# Mutating a minibinder against a Pontibacter SpoIIAA-like protein

The site on this SpoIIAA-like protein from Pontibacter posed a problem of mixed chemistry. Beside a β-strand, its helices presented leucine, valine and tryptophan side chains among glutamates and arginines. A binder had to cover the nonpolar patches while leaving the nearby charges either paired or in water.

Target sequence: MELYFQNSFVKLSYDKLLRLGKAEWRGRLHGAELREAYLLCHEMINRFSLIRWLADDRLMGSISPADLKWSLEVHVPRMAKSHLKRLARIPSQFEANREAIGVMINKGYTFDSPLELRDFENEKEAMQWLLEPARVSSAATSSF

Starting minibinder, 66 residues: MERIYMNMSEEEALSLLLVLRRHRRRYPGDGEWRTSSSSLYRYLNSYFGQYLSEEQLEEEDRRLRR

In silico complex, binder last:
Amino acid sequence: MELYFQNSFVKLSYDKLLRLGKAEWRGRLHGAELREAYLLCHEMINRFSLIRWLADDRLMGSISPADLKWSLEVHVPRMAKSHLKRLARIPSQFEANREAIGVMINKGYTFDSPLELRDFENEKEAMQWLLEPARVSSAATSSF
Amino acid sequence: MERIYMNMSEEEALSLLLVLRRHRRRYPGDGEWRTSSSSLYRYLNSYFGQYLSEEQLEEEDRRLRR
């Protein structure tokens, strides 16, 4: 994993070989803090053509109604339309965060997207699932 | 906190600034969007503002949109 961005409330890292991004969140992010961080996630996904995402939300605080509205209009559609195939989430310990993210996940299902999303209790199980071989044809786009 | 780590080229950082500029204009939102003291926008805008004018930023934004 290589470090892409870090400040007091988010750490973003990636692995080019695995095409994997990881976001580790902490604290309650407000307005620009949340919105800029989510936009930065999309820039990282695009730059490295990521297909796997690990969201570590364990220490992430609540999301305000205004930020939730923005997230539903901008963040969720961008994630659903991205190249991501699998998103593993480790849910927040805070109920208010889990409720807001639940609304985002439900919005995400309204898109015609192949993105699979699953919750896990820990990083080890999340990573194991993210790295499982694809069950469909693997040769359609492969280069020999 | 006091320290932001970014592993990106100057071109990528400029592209990010332009994305942030578009979203600040389109989604003015509540006061939180414009008043955050830890804004990545403020950092990047200050950095590129030393080299680029508003007209140059607008021209680059149009170029990236085609």

All structures and effects on binding described here were computed, not measured. Each round mutated the template, meaning the best design up to that point. Target residues are labelled as such, and all others belong to the binder.

## Round 1: V19R + W33Y + S37V + L40I

In the starting design, V19 in helix 1 grazed target E43, and W33 in helix 2 lay against target A32 and R35. Loop residue S37 had no stable contact. L40 in helix 3 touched target F5 and hydrogen-bonded through its backbone to target E36.

Predicted affinity rose, and the variant became the template. R19 formed a salt bridge with target E43, Y33 retained the tryptophan's contacts, and I40 added packing against target E36 and L40. V37 remained free. H23 also traded its hydrogen bond to target R78 for one to target W70. The charge pair and extra packing were plausible contributors, but no mutation could be credited alone.

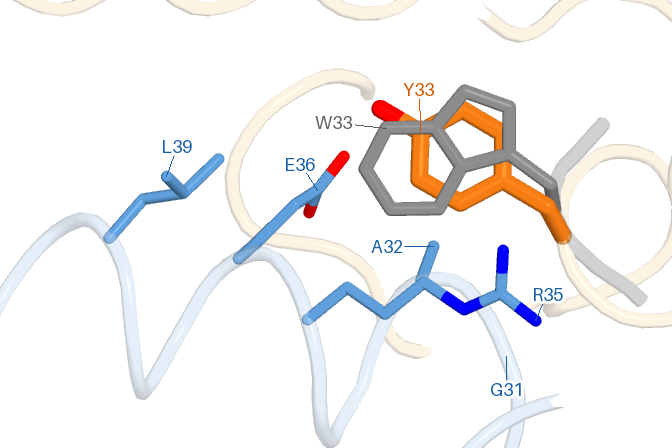
W33Y near target G31, A32, R35, E36 and L39, with the old side chain in gray, the new one in orange and target residues in blue. Here and below, any dashes link polar atoms that lie close in one sampled model; the text follows the consensus of the predictions, so the two can differ.

## Round 2: Y41R

Y41, in helix 3, made a backbone hydrogen bond to target E36. With arginine there, the design ranked far worse and was dropped. The binder could no longer be placed reliably on the target. Arginine can make the same backbone bond, so the ring may have been supporting the local fold.

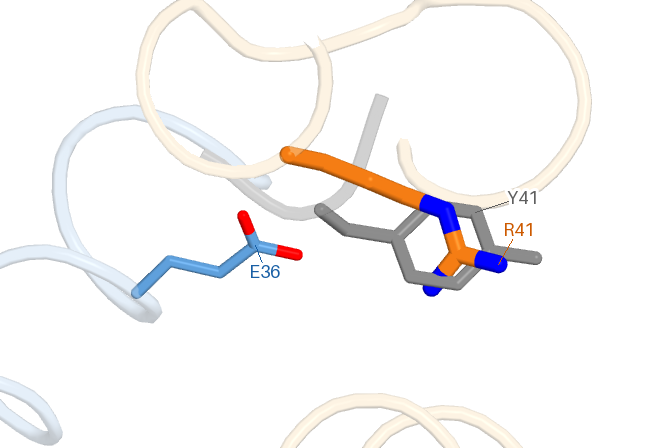
Y41R shown with target E36.

## Round 3: E2N

E2, in the N-terminal loop, rested against target N7 and S8 and hydrogen-bonded to both. The asparagine variant underperformed in silico, leaving the template unchanged. N2 held no lasting contact, and although S39 gained a hydrogen bond to target E36, L16 and I40 each lost some packing. The shorter side chain probably could not reach the glutamate's partners.

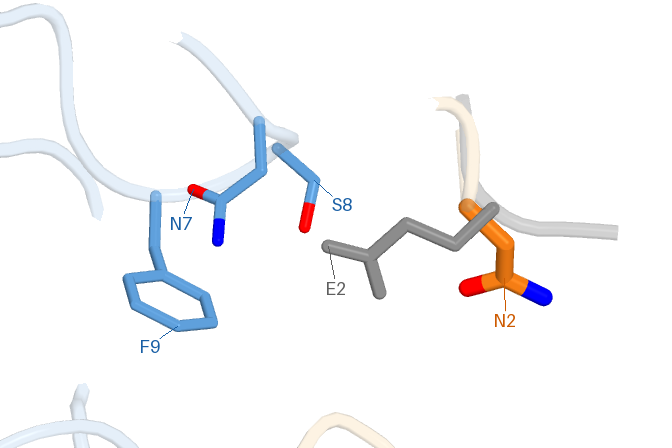
E2N beside target N7, S8 and F9.

## Round 4: D30E

Loop residue D30 formed a salt bridge with target R35. Lengthening it to glutamate was predicted to impair binding, so aspartate stayed. E30 found no steady partner, and Y33 also lost its packing against target R35. Because the charge was unchanged, the salt bridge appeared to depend on where the carboxylate sat.

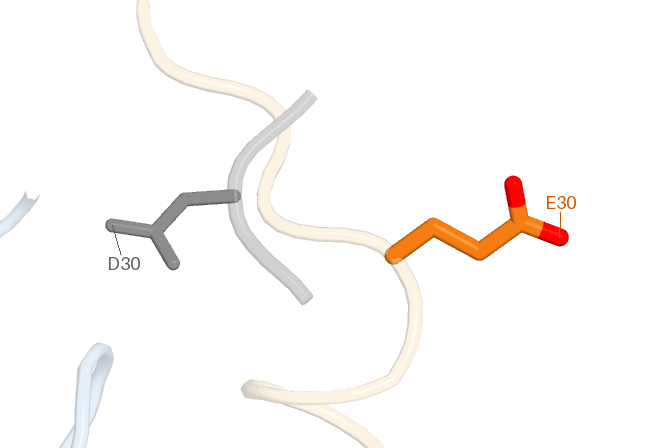
D30E, with the old binder superimposed on the new pose.

## Round 5: G31E

G31, in helix 2, had no persistent contact with the target. Predicted affinity was far higher with glutamate, and E31 entered the template.

The new residue made no steady contact either. Elsewhere, Y33 gained packing against target E36, while Y27 and I40 each lost some. These shifts did not readily explain so large a gain. Glutamate favors helices much more than glycine does, so it may have steadied the segment carrying Y33.

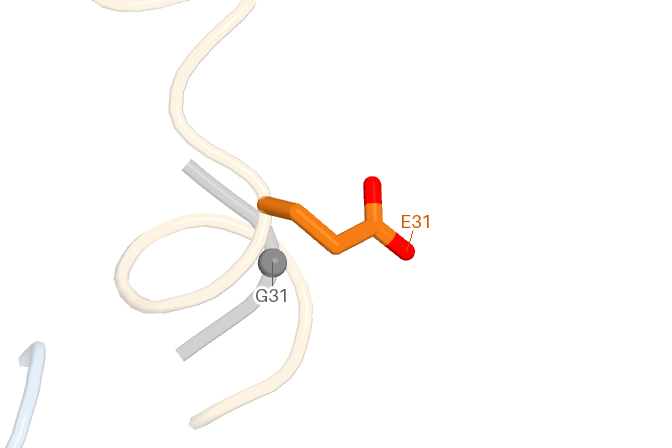
G31E, with no target residue near enough to be drawn.

## Round 6: Y5I

Y5, in the N-terminal loop, touched target L3 and shared a backbone hydrogen bond with target Q6. The isoleucine variant ranked about the same and was not adopted. I5 preserved both interactions, suggesting that neither needed an aromatic ring.

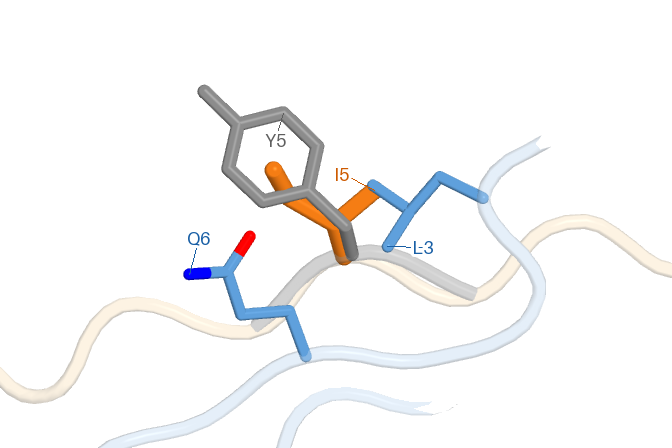
Y5I alongside target L3 and Q6.

## Round 7: Y33D

By now Y33 lay across target A32, R35 and E36 and hydrogen-bonded to the last of these. Predicted affinity fell steeply with aspartate, and tyrosine was retained.

D33 formed a salt bridge with target R35, but D30 lost its own bridge to that arginine. The new carboxylate also sat near the negative charge of target D67. The mutation seemed to sacrifice the ring's packing and add repulsion merely to exchange one charge pair for another.

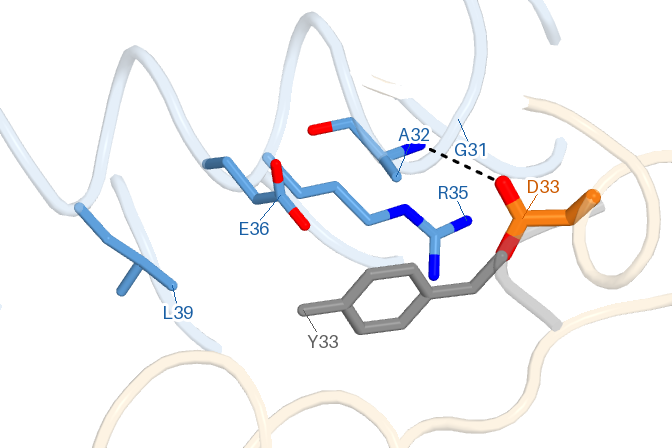
Y33D among target G31, A32, R35, E36 and L39.

## Round 8: Y33T

The same tyrosine, spanning target A32, R35 and E36, was next changed to threonine. This variant ranked far worse and was discarded. T33 touched only target G31, and S36 and S38 lost their contacts with target A32. Since a small neutral residue also fared badly, loss of the tyrosine's reach and packing was a likely cause in both this round and the previous one.

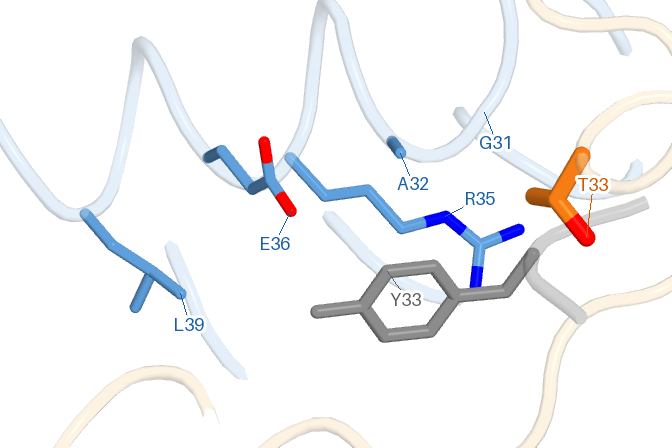
Y33T with target G31, A32, R35, E36 and L39.

## Round 9: M6I

M6, in the N-terminal loop, leaned on the strand residue F5 of the target. Isoleucine outperformed it in silico and was carried forward. I6 met the same ring, while I40 shifted its packing from target E36 and A37 to target L40. A β-branched side chain is less flexible than methionine and favors an extended backbone, which may have suited a segment running along a strand.

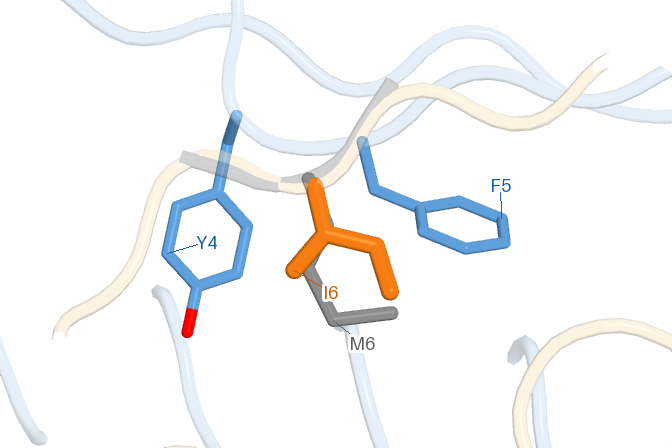
M6I next to target Y4 and F5.

## Round 10: I4V + Y27N + E32A + S36P

Among the loop residues, I4 touched target F5, Y27 rested on target W70, and S36 hydrogen-bonded to the backbone of target A32. E32, in helix 2, hydrogen-bonded to target S64 and lay near target D67.

Predicted affinity was far lower, and none of the mutations was kept. V4 still reached target F5, and A32 gained packing with target G31 and R35 and a backbone hydrogen bond to target A32. However, N27 and P36 had no stable partners. Losing the aromatic contact or the serine's bond could have mattered, but the effects were not separable.

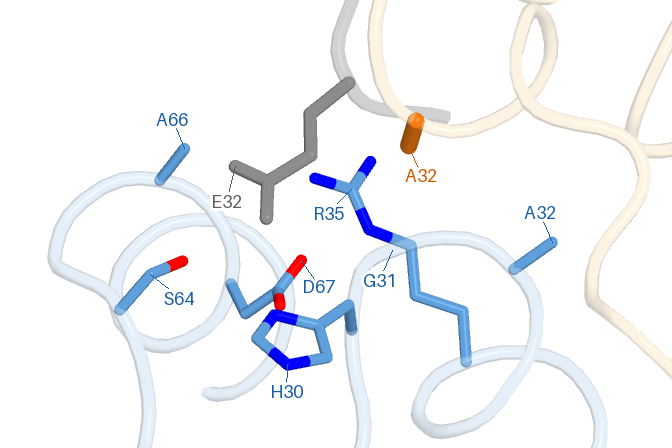
E32A amid target H30, G31, A32, R35, S64, A66 and D67.

## Round 11: L20F + Y27F + Y33F + S38E

L20, in helix 1, contacted target E36 and L39, and Y27 contacted target W70. Y33 and loop residue S38 both packed around target A32 and hydrogen-bonded to target E36.

The combination ranked far worse and was set aside. No dependable bound arrangement emerged, so any explanation was tentative. The mutations removed hydroxyls near target E36 and brought in a like charge, and the larger F20 might also have crowded that area.

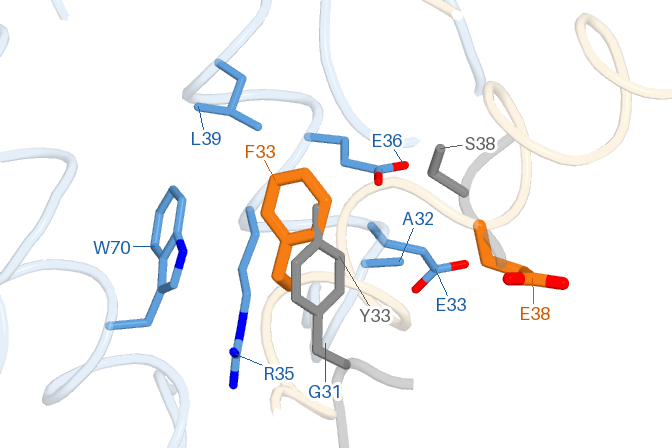
Y33F + S38E, with the variant overlaid on the earlier design's pose, near target G31, A32, E33, R35, E36, L39 and W70.

## Round 12: L16F

L16, in helix 1, sat against target L40. Phenylalanine was predicted to improve binding and joined the template. F16 covered target L39, L40 and E43, so the broader ring probably filled this part of the helix surface more completely. The gain came even though R19 now lay close to the positive charge of target R47.

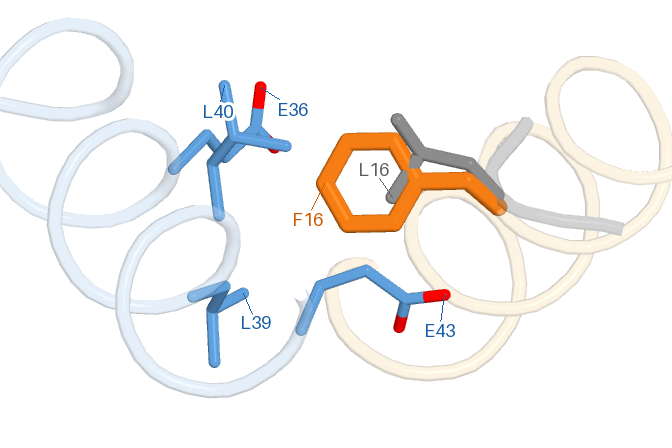
L16F facing target E36, L39, L40 and E43.

## Round 13: Y5I

In the updated template, Y5 touched target L3 and Y4 and retained its backbone bond to target Q6. Predicted affinity was essentially unchanged by isoleucine, and tyrosine stayed. I5 gave up target Y4 but held the other interactions, again suggesting that the ring added little.

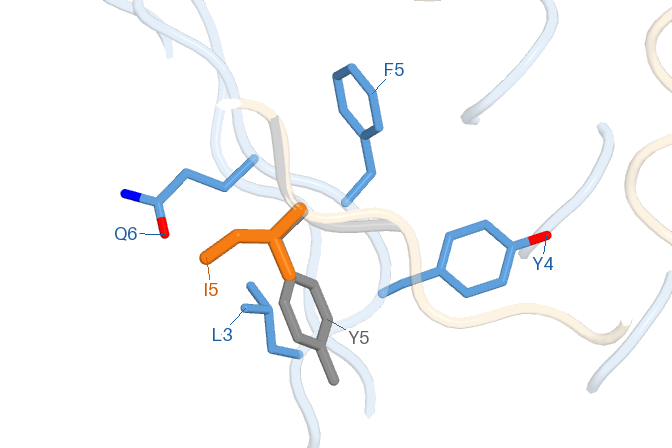
Y5I with target L3, Y4, F5 and Q6.

## Round 14: E2Q + R3E + I6L + S38P

All four positions lay in loops. E2 now sat near the like charge of target E33, R3 brushed target Q6, N7 and S8, and I6 touched target F5. S38 nestled against target A32, E33 and E36, hydrogen-bonding to the last.

The variant underperformed by a wide margin in silico and was abandoned. L6 reached target F5 and L40, but Q2, E3 and P38 made only glancing contacts. Both position 38 and Y33 lost their hydrogen bonds to target E36, while S39 and I40 gained bonds to it. That rearrangement may have been costly, though no single mutation could be blamed.

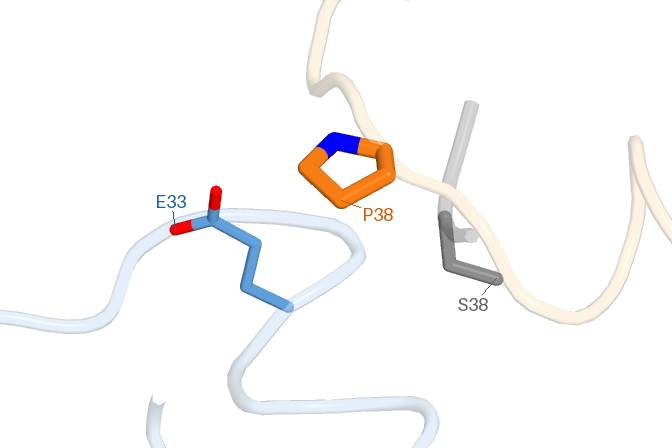
S38P near target E33, with the old binder superimposed on the new pose.

## Round 15: D30E + E32A + S39D + Y43A

D30 paired with target R35, and E32 contacted target S64 and A66. In helix 3, S39 hydrogen-bonded to target N7 and E33, whereas Y43 had no regular partner on the target.

Predicted affinity fell sharply, so the template stood. E30 lost the salt bridge, A32 lay against target G31 and R35, and D39 kept only target N7. A43 made no steady contact, and Y33 lost its bond to target E36. D30E had already been unfavorable alone, and repulsion between D39 and target E33 may have added to the cost.

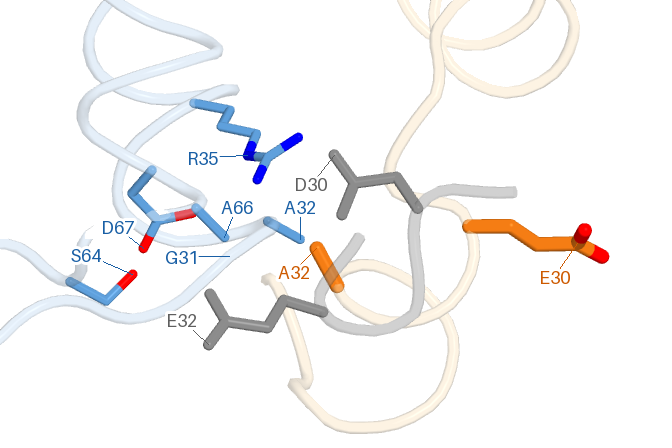
E32A + D30E with target G31, A32, R35, S64, A66 and D67.

## Round 16: V37G

Loop residue V37 only skimmed target A32 and E33. The glycine variant ranked worse and was not retained. G37 was similarly peripheral, but R24 lost its salt bridge to target E36. Glycine may have loosened the loop that positioned S36 and S38, a cost that the residue's own contacts would not reveal.

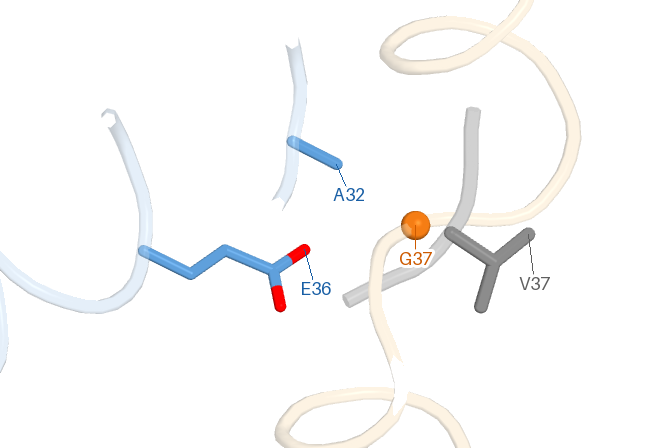
V37G beside target A32 and E36.

## Round 17: I40L

I40, in helix 3, packed against target F5 and L40. Restoring the original leucine left predicted affinity about level, and isoleucine remained. Leucine reached the same residues, so either aliphatic shape appeared to fit.

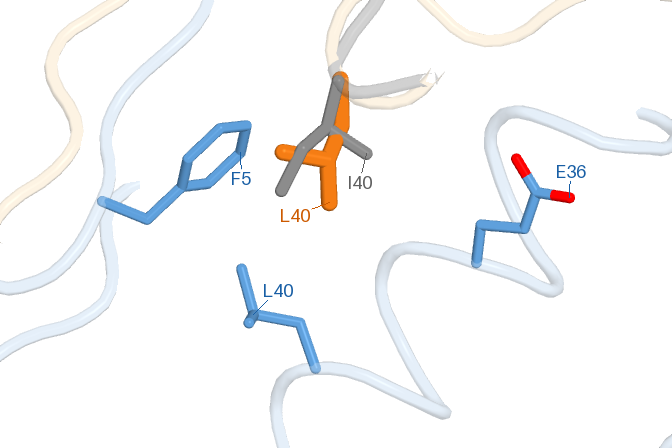
I40L near target F5, E36 and L40.

## Round 18: Y33W

Y33 still covered target A32, R35 and E36 and hydrogen-bonded to that glutamate. Returning to the starting tryptophan was predicted to impair binding severely, and the template was unchanged.

W33 touched target R35, E36 and W70 but lacked the hydrogen bond and the contact with target A32. H23 lost its hold on target W70 and V74 and bonded to target R78 instead. The bulkier indole probably displaced it, whereas tyrosine had left room for both residues.

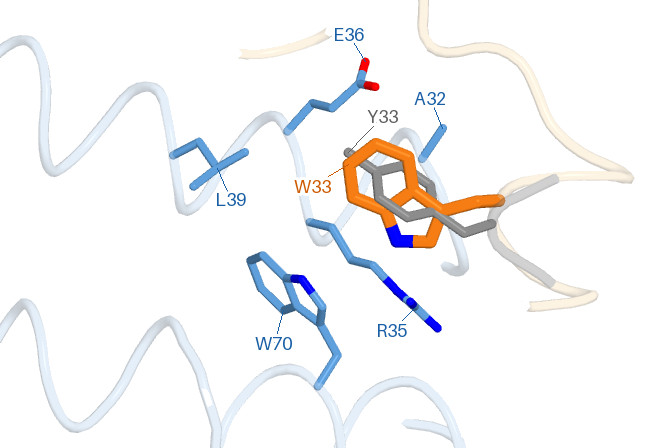
Y33W among target A32, R35, E36, L39 and W70.

## Final design: M6I + L16F + V19R + G31E + W33Y + S37V + L40I

The best design was the template established in round 12. It ranked far better than the starting minibinder, and its interface was predicted with confidence.

Final sequence: MERIYINMSEEEALSFLLRLRRHRRRYPGDEEYRTSVSSIYRYLNSYFGQYLSEEQLEEEDRRLRR

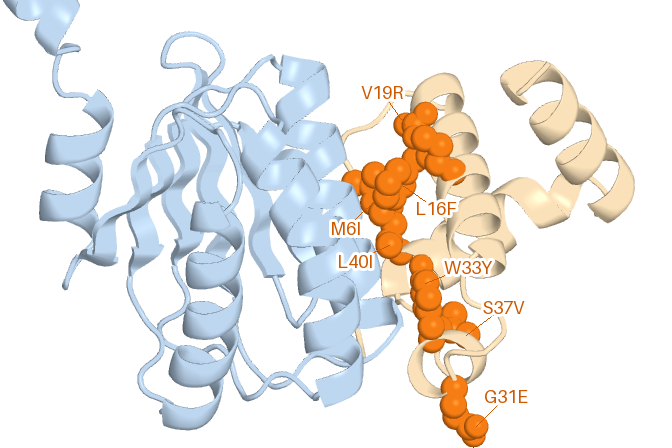
The whole final complex, with the target in pale blue, the binder in pale orange and side chains that differ from the start as orange spheres.

## What this target wanted from a binder

The predictions most clearly favored tyrosine at position 33, covering target A32 and R35 while hydrogen-bonding to target E36. Aspartate, threonine and tryptophan all ranked far worse. Nearby, they favored aspartate at 30 to pair with target R35. Serines at 36, 38 and 39 supplied further hydrogen bonds, though they were mutated only in combinations.

On the target's helices, the preferred design placed an aromatic ring at 16 over target L39 and L40, arginine at 19 opposite target E43, and H23 and Y27 against target W70. Along the strand, it used backbone hydrogen bonds from positions 5 and 7 and surrounded target F5 with aliphatic residues at 4, 6 and 40. Isoleucine ranked above methionine at 6, while position 5 accepted tyrosine or isoleucine and position 40 accepted isoleucine or leucine.

The predictions disfavored lengthening D30, replacing E2 with asparagine and replacing Y41 with arginine. They also disfavored glycine at 31 and 37, where glutamate and valine ranked better despite little or no target contact, possibly because they held the neighboring interface residues in place.